Student: The target is an NYN domain-containing protein from an Acidimicrobiaceae bacterium.

Target sequence: MFLGDIENLAGRPHGPTCTDVKAIAAAVHKTFGHLDPQCVLACAHCNAPAVWFNWPDARHLARSGPNGADLRLIQVVEDERVAERFDTVIIGSADGDFADTAAQLASAGVHVICALGKGRASKELQLAVREMVRLPIDWKPLDATVAAAACVVGEQRSA

Starting minibinder: SYYRRRIDDYLDRLERFIAAIDPELLREFRRKRRRFLRKYDEEMEKWRRQGGGNEDDVEINLAN

Here is the predicted structure of the unmutated complex.
């Protein structure tokens, strides 16, 4: 299972761009596609369109407020018994809010991977996980006019 | 509601951007916009009917 805090992975002050979401999705597929992970993504409601348009093949959750995305993904792990159902869990966040969840999954025998975007993992998260991977995200310039328009629509290609 | 309005404002800005840069994409963008908003509004309505308290915690399933 891949648990994605898209806002954390993008590290933008004003939320992820459509280009950011596409680049993150491509990096996750390149790095972890061989595992065929169930992807569960969380973001604030205001960022939901950008994530939905550019990463449609995923489960989409919206939760706003302080640490909303983190709390929602932690709730998935607890409520859906993820430790009992998955051998590998990939945490797409640098945030220390996941440290206890990672430790609980590891103590249950789950192989826990921390996947990083731009930021550095918190000390608490580093101590809780056994493996860390920086995603090979191809950050595009925000002012690429034609590419930005295609990215906003979700890369419309003929058939 | 507060989040619904903010989403509309964001989608309005995206639509104006596409209209200025590549108007041939407007038809597909408007189709995706309508599909997203229909799904969002359906999920909010289901959540409210099931006794949901806080719209901050809405699951939007777009796997179709």
């Amino acid at each position: 299972m891949f648990l994605g805090d898209i806002e954390n992975l993008a590290g933008r002050p004003h939320g992820p761009t459509c280009t950011d979401v596409k680049a993150i999705a491509a990096a996750v597929h390149k790095t972890f596609g061989h595992l065929d992970p169930q992807c569960v993504l969380a973001c604030a409601h205001c960022n939901a369109p950008a994530v939905w348009f550019n990463w449609p093949d995923a489960r989409h959750l919206a939760r706003s407020g302080p640490n909303g995305a983190d709390l929602r993904l932690i709730q998935v792990v607890e409520d859906e018994r993820v430790a009992e159902r998955f051998d590998t869990v990939i945490i797409g966040s640098a945030d220390g809010d996941f440290a206890d969840t990672a430790a609980q999954l590891a103590s249950a025998g789950v192989h826990v991977i921390c996947a990083l975007g731009k930021g550095r993992a918190s000390k608490e998260l580093q101590l809780a996980v056994r493996e860390m991977v920086r995603l090979p995200i191809d950050w595009k310039p925000l002012d690429a006019t034609v590419a930005a328009a295609a990215c906003v629509v979700g890369e419309q290609r003929s058939a | 509601s507060y989040y619904r309005r903010r989403i509309d404002d964001y989608l309005d800005r995206l639509e104006r951007f596409i209209a200025a840069i590549d108007p041939e994409l407007l038809r597909e963008f408007r189709r995706k916009r309508r599909r997203f908003l229909r799904k969002y509004d359906e999920e909010m309505e289901k959540w409210r009917r099931q006794g949901g308290g806080n719209e901050d915690d809405v699951e939007i399933n777009l796997a179709n």

Tutor: Every structure and change in binding here is computed, with none measured.

Student: What does L11M+Y40E do? The binder's L11, in helix 1, rests on target P49 and F53, and its Y40, in helix 2, on target H45.

Tutor: The model finds this mutant far less likely to bind and cannot place it reliably. Flexible methionine may fit less snugly, or glutamate may miss the ring's contact.

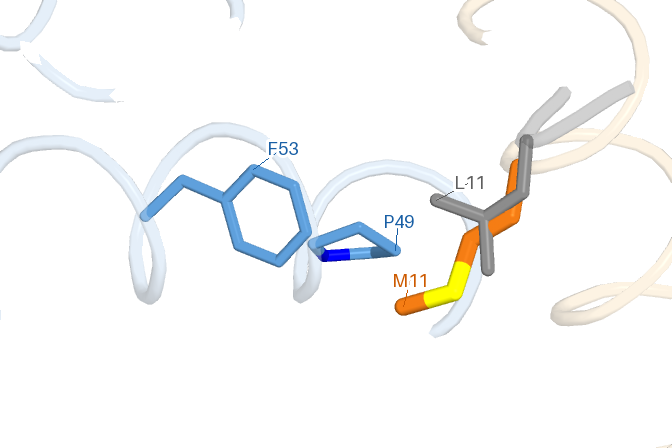
L11M beside target P49 and F53, with the old side chain gray, the new one orange and the target blue. Each close-up shows one of several predicted models, with close polar atoms joined by dashes; the text goes by what most predictions agree on, which may be fewer bonds.

Student: And I18V+V58A? Binder I18 touches target V152 and V153, while V58, in a loop, makes a backbone hydrogen bond with target A62.

Tutor: Predicted binding hardly changes, so the parent sequence stays. The pose shifts, V18 keeps only V152, and A58 just grazes the target. Both positions seem to tolerate trimming.

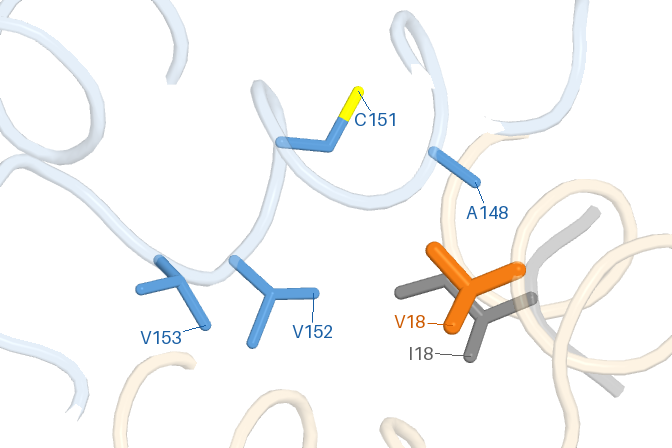
I18V near target V152 and V153.

Student: What about E28K+L62V? Binder E28 lies against target V153, and L62, in the strand, against target W52 and H60.

Tutor: Binding becomes less likely by the model, and the pose is uncertain. Valine may be too short, though the charge reversal could also matter.

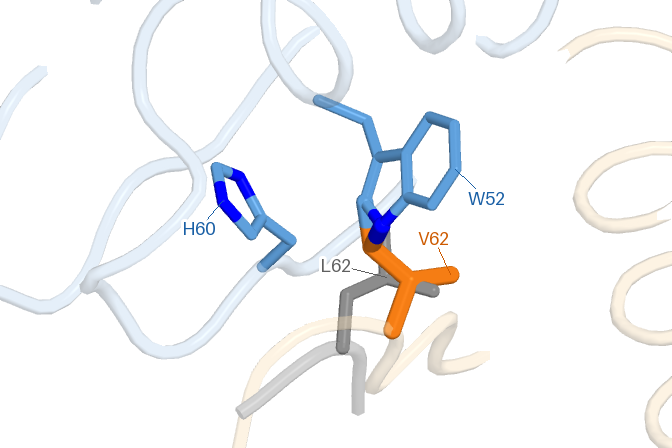
L62V beside target W52 and H60.

Student: In F36L+E55K, binder F36 nestles among target A48, P49, W52 and F53, and E55's backbone bonds to target H45. What happens?

Tutor: The predicted chance of binding falls sharply, with no dependable pose. Leucine probably cannot cover that hydrophobic patch as a ring does, but the lysine may contribute.

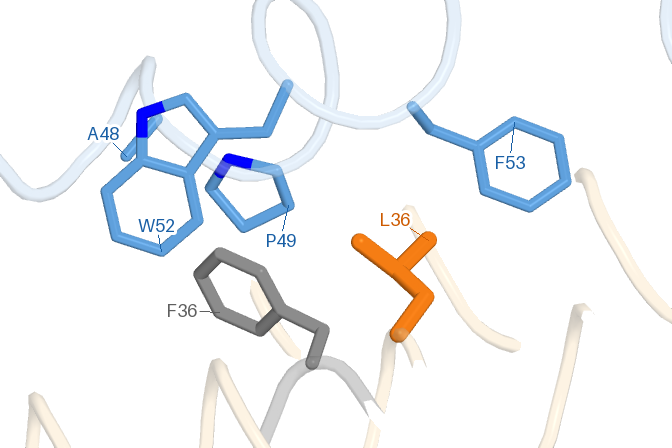
F36L among target A48, P49, W52 and F53.

Student: How does L11P+F29P fare? Binder L11 meets target P49 and F53, and F29 meets target F53 and V153.

Tutor: It is far less likely to bind, by the model, which finds no settled placement. Proline lacks the backbone NH that helices use, so both helices may be distorted.

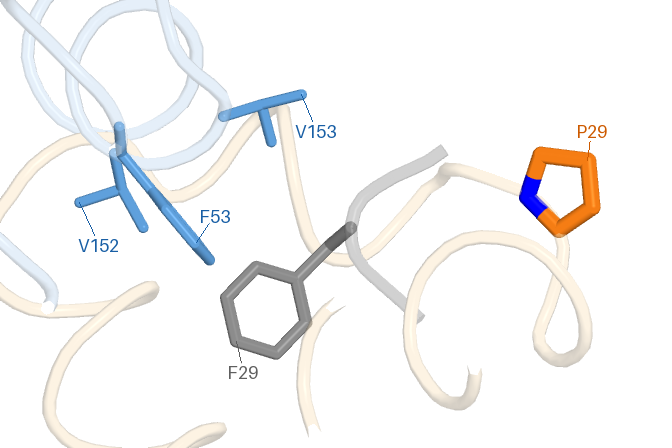
F29P near target F53 and V153.

Student: And L25F+D56W? Binder L25 sits against target A149, A150 and V153, and D56 pairs its backbone with target S64.

Tutor: The model rates binding much less likely and leaves the pose unresolved. Either larger ring could crowd its surroundings.

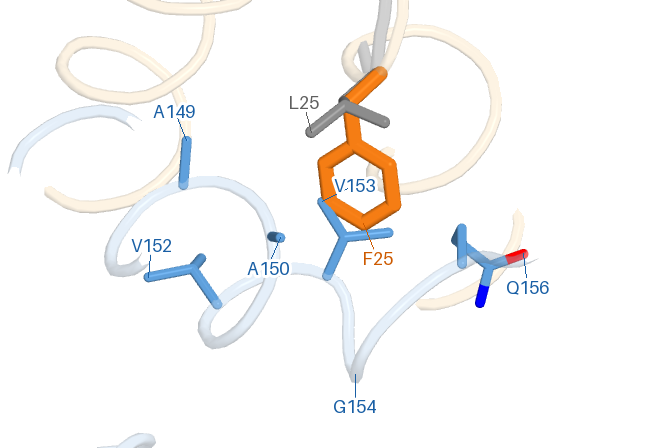
L25F near target A149, A150 and V153.

Student: What of I18F+E59T? Binder I18 contacts target V152 and V153. Binder E59 forms salt bridges with target R59 and R72 and touches L61.

Tutor: This mutant is about as likely to bind, by the model, and is not kept. In a shifted pose, F18 reaches target A148, A149 and V152, and T59 rests against R72. Binder I60 and L62 gain backbone bonds to target A62 and W52, perhaps offsetting the lost salt bridges.

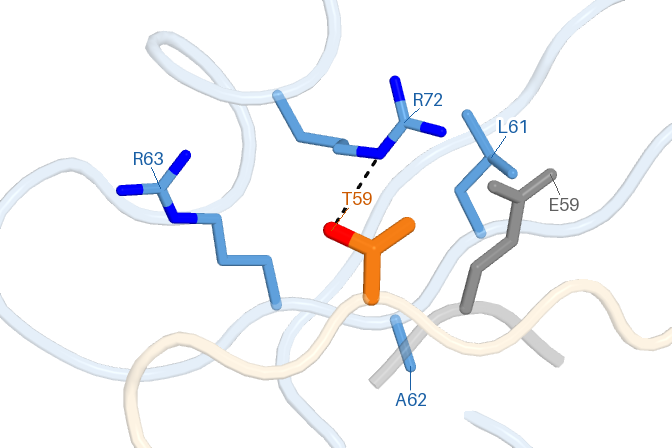
E59T near target L61, R63 and R72.

Student: How about D56Q+I60K? Binder D56 and I60 pair their backbones with target S64 and H60, respectively.

Tutor: Modelled binding is far less likely, with no trustworthy pose. Backbone bonds alone don't explain that, but losing an acid and adding lysine may be costly near the target's arginines.

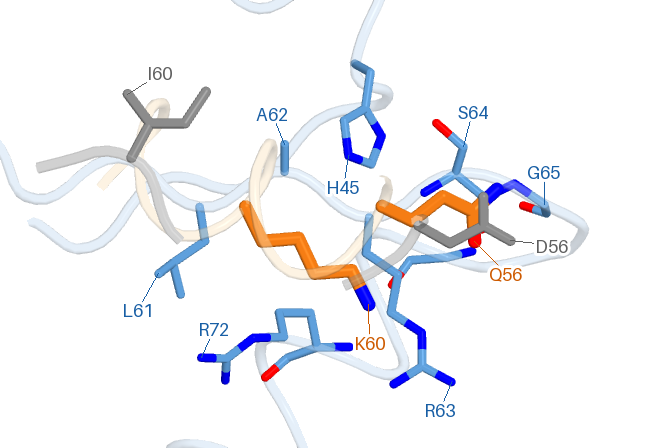
D56Q+I60K near target A62, R63, S64 and R72.

Student: And D57L+E59H? Both binder acids form salt bridges with target R72, and E59 also with target R59.

Tutor: The model makes binding far less likely and settles on no pose. Since threonine is tolerated at 59 in another mutant, losing D57, or both acids together, may be the trouble.

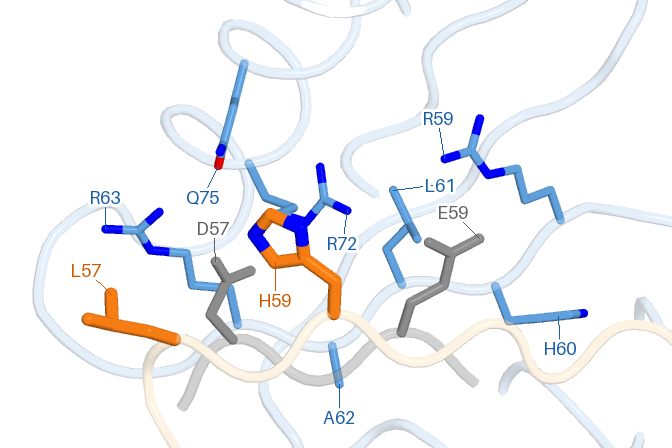
D57L+E59H near target R59, R63 and R72.

Student: What does E59R+I60E do to binder E59's salt bridges and I60's backbone pairing with target H60?

Tutor: This mutant is much less likely to bind in the prediction, and its position is unclear. Arginine could repel the target's arginines, while glutamate removes a hydrophobic side chain that suits a strand.

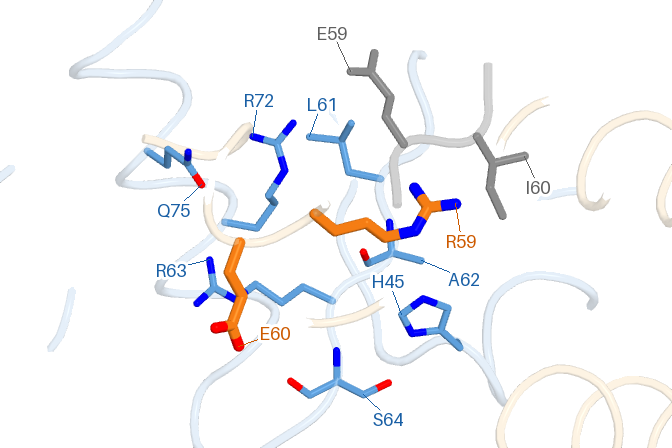
E59R+I60E near target L61, R63 and R72.

Student: What about D22N+F36M? Binder D22, in a loop, only brushes target A149, while F36 fills the patch by target W52 and F53.

Tutor: By the model, the chance of binding drops steeply, and no pose is convincing. With D22 so peripheral, the missing ring is the likelier cause.

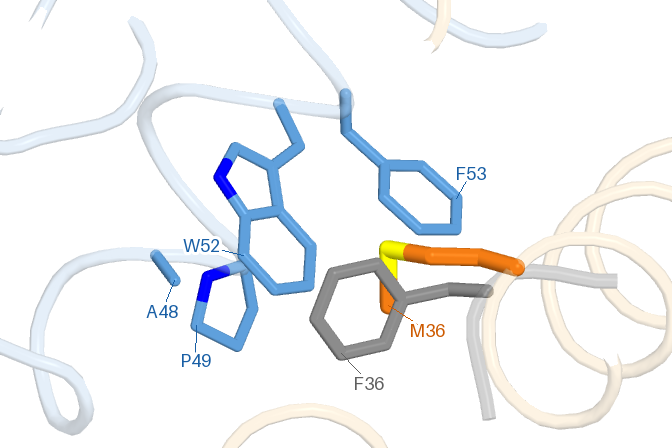
F36M among target A48, P49, W52 and F53.

Student: And K32I+Y40Q? Binder K32 lies on target F53 and V153 and hydrogen-bonds to V153's backbone, while Y40 touches target H45.

Tutor: It comes out less likely to bind, and the model is unsure where it sits. Isoleucine's side chain cannot donate that bond, and glutamine lacks a ring, so either could matter.

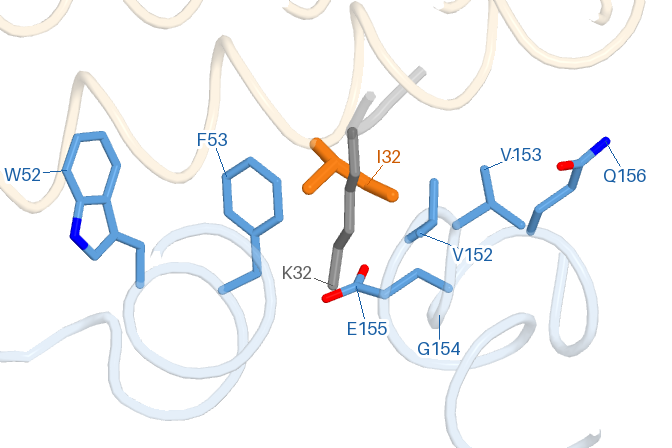
K32I near target F53 and V153.

Student: How does E59K+L62E do? Binder E59 pairs with target R59 and R72, and L62 leans on target W52 and H60.

Tutor: Predicted binding is less likely, without a firm pose. Positive charge near arginines and an acid against tryptophan are both plausible penalties.

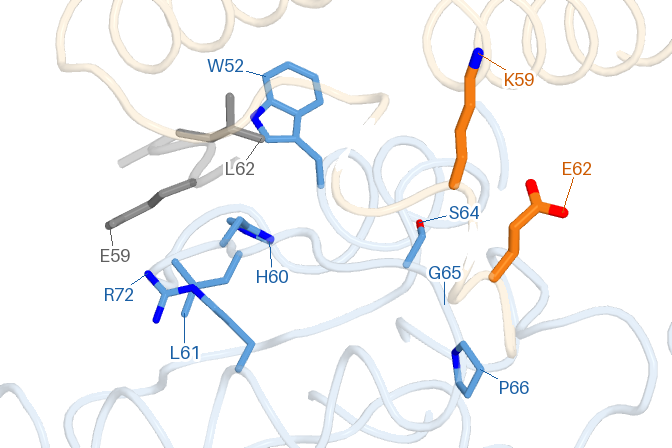
E59K+L62E near target W52, H60 and R72.

Student: And F36L+E55S, changing the binder's ring beside target W52 and F53 and the residue whose backbone bonds to target H45?

Tutor: The model judges it far less likely to bind and gives no clear placement. Replacing F36 fares badly whatever accompanies it, which implicates the ring, though no mutant changes it alone.

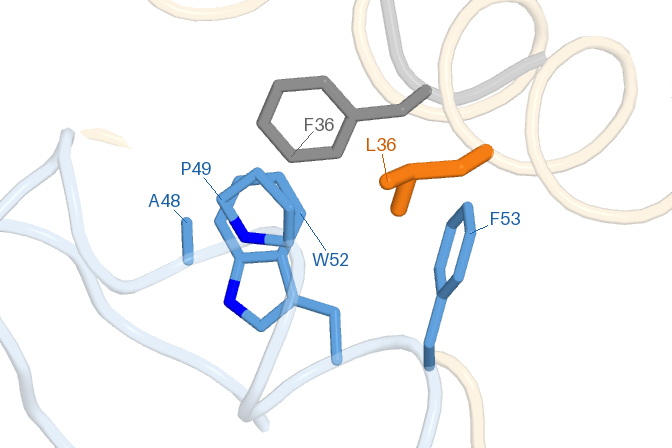
F36L beside target P49, W52 and F53.

Student: What happens with I7V+F17E? In the binder's helix 1, I7 touches target H45, and F17 covers target A148, A149 and V152.

Tutor: This mutant is far more likely to bind, by the model, and becomes the parent sequence. V7 meets target P49, binder Y10 gains target A50, and E17 only skims target A144 and A148. The contacts don't explain the gain. Perhaps a polar residue suits this edge, but the two substitutions cannot be separated.

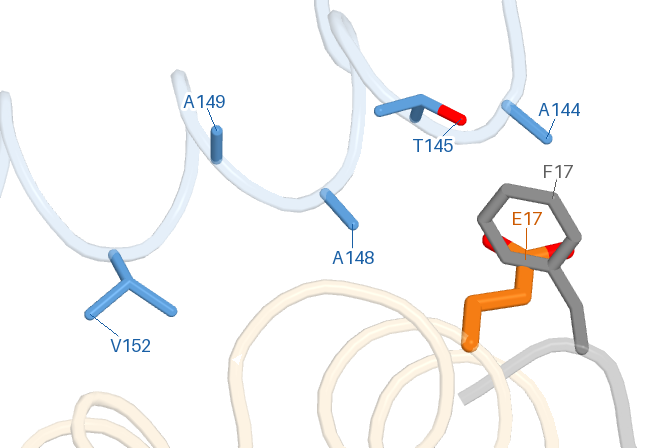
F17E near target A144, A148 and V152.

Student: On that parent sequence, what about V58A+N61E? Binder V58 pairs its backbone with target A62, and N61 touches target R59.

Tutor: Binding is more likely in the model, and both substitutions carry forward. E61 forms a salt bridge with target R59 and touches L61. A58's backbone and binder Y40 hydrogen-bond to target H45, though binder E59 loses its bridge to R72. V58A changes little when paired with I18V, so the new charge pair may be what helps.

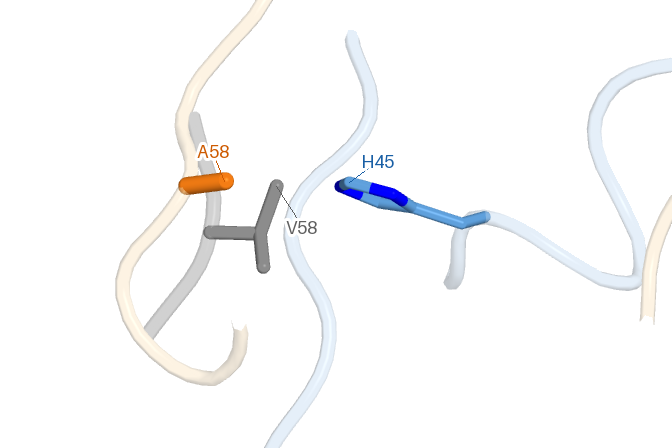
V58A beside target H45.

Student: And V7I+L26A? Binder V7 now touches target H45, while L26, in helix 2, has no lasting contact with the target.

Tutor: The model again finds binding more likely, making this the parent sequence. I7 rests on target P49, binder Y3 gains target C46, and D56 regains its backbone pairing with target S64, while Y40's hydrogen bond goes. A26 stays off the target, so any effect is probably indirect. Isoleucine's return suggests that valine was not essential to the earlier gain.

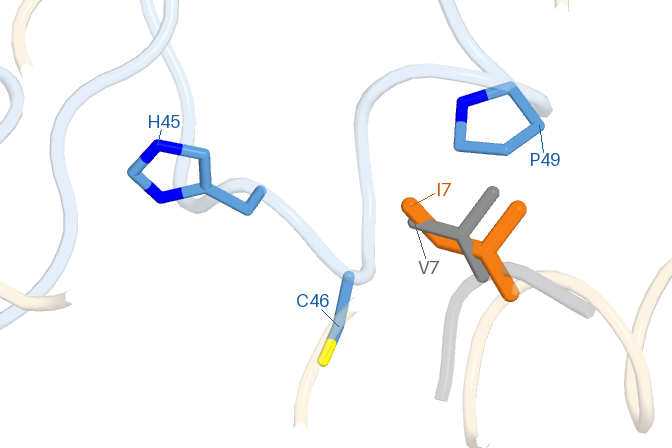
V7I near target H45, C46 and P49.

Student: Which design is best overall?

Tutor: This last one, which differs from the start by F17E+L26A+V58A+N61E. The model finds it far more likely to bind and is confident of its interface.

Final sequence: SYYRRRIDDYLDRLEREIAAIDPELAREFRRKRRRFLRKYDEEMEKWRRQGGGNEDDAEIELAN

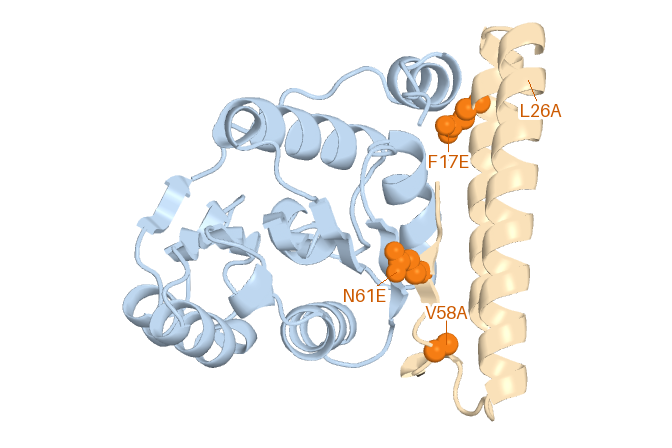
The final complex, with the target pale blue, the binder pale orange and the changed side chains as orange spheres.

Student: So what does this target want from a binder?

Tutor: The predictions favor hydrophobic cover for target A48, P49, W52 and F53, centered on an aromatic ring at binder 36 and supported by I7, Y10, L11 and F29. Binder Y3 and Y40 lay rings against target H45. Nonpolar residues at binder 18 and 25 meet target V152, with some freedom of size at 18, and K32 bonds to the nearby target backbone. Position 17 can be acidic.

The binder's tail pairs its backbone with target H60, A62 and S64. There the predictions favor hydrophobic I60 and L62, with acids facing arginines: binder D57 and E59 toward target R63, and E61 toward target R59.

They disfavor helix prolines, losing the rings at 36 or 40, bulky rings at 25 or 56, positive charge at 59, and charges at 60 or 62. Because the substitutions all come in pairs, each of these lessons remains an inference.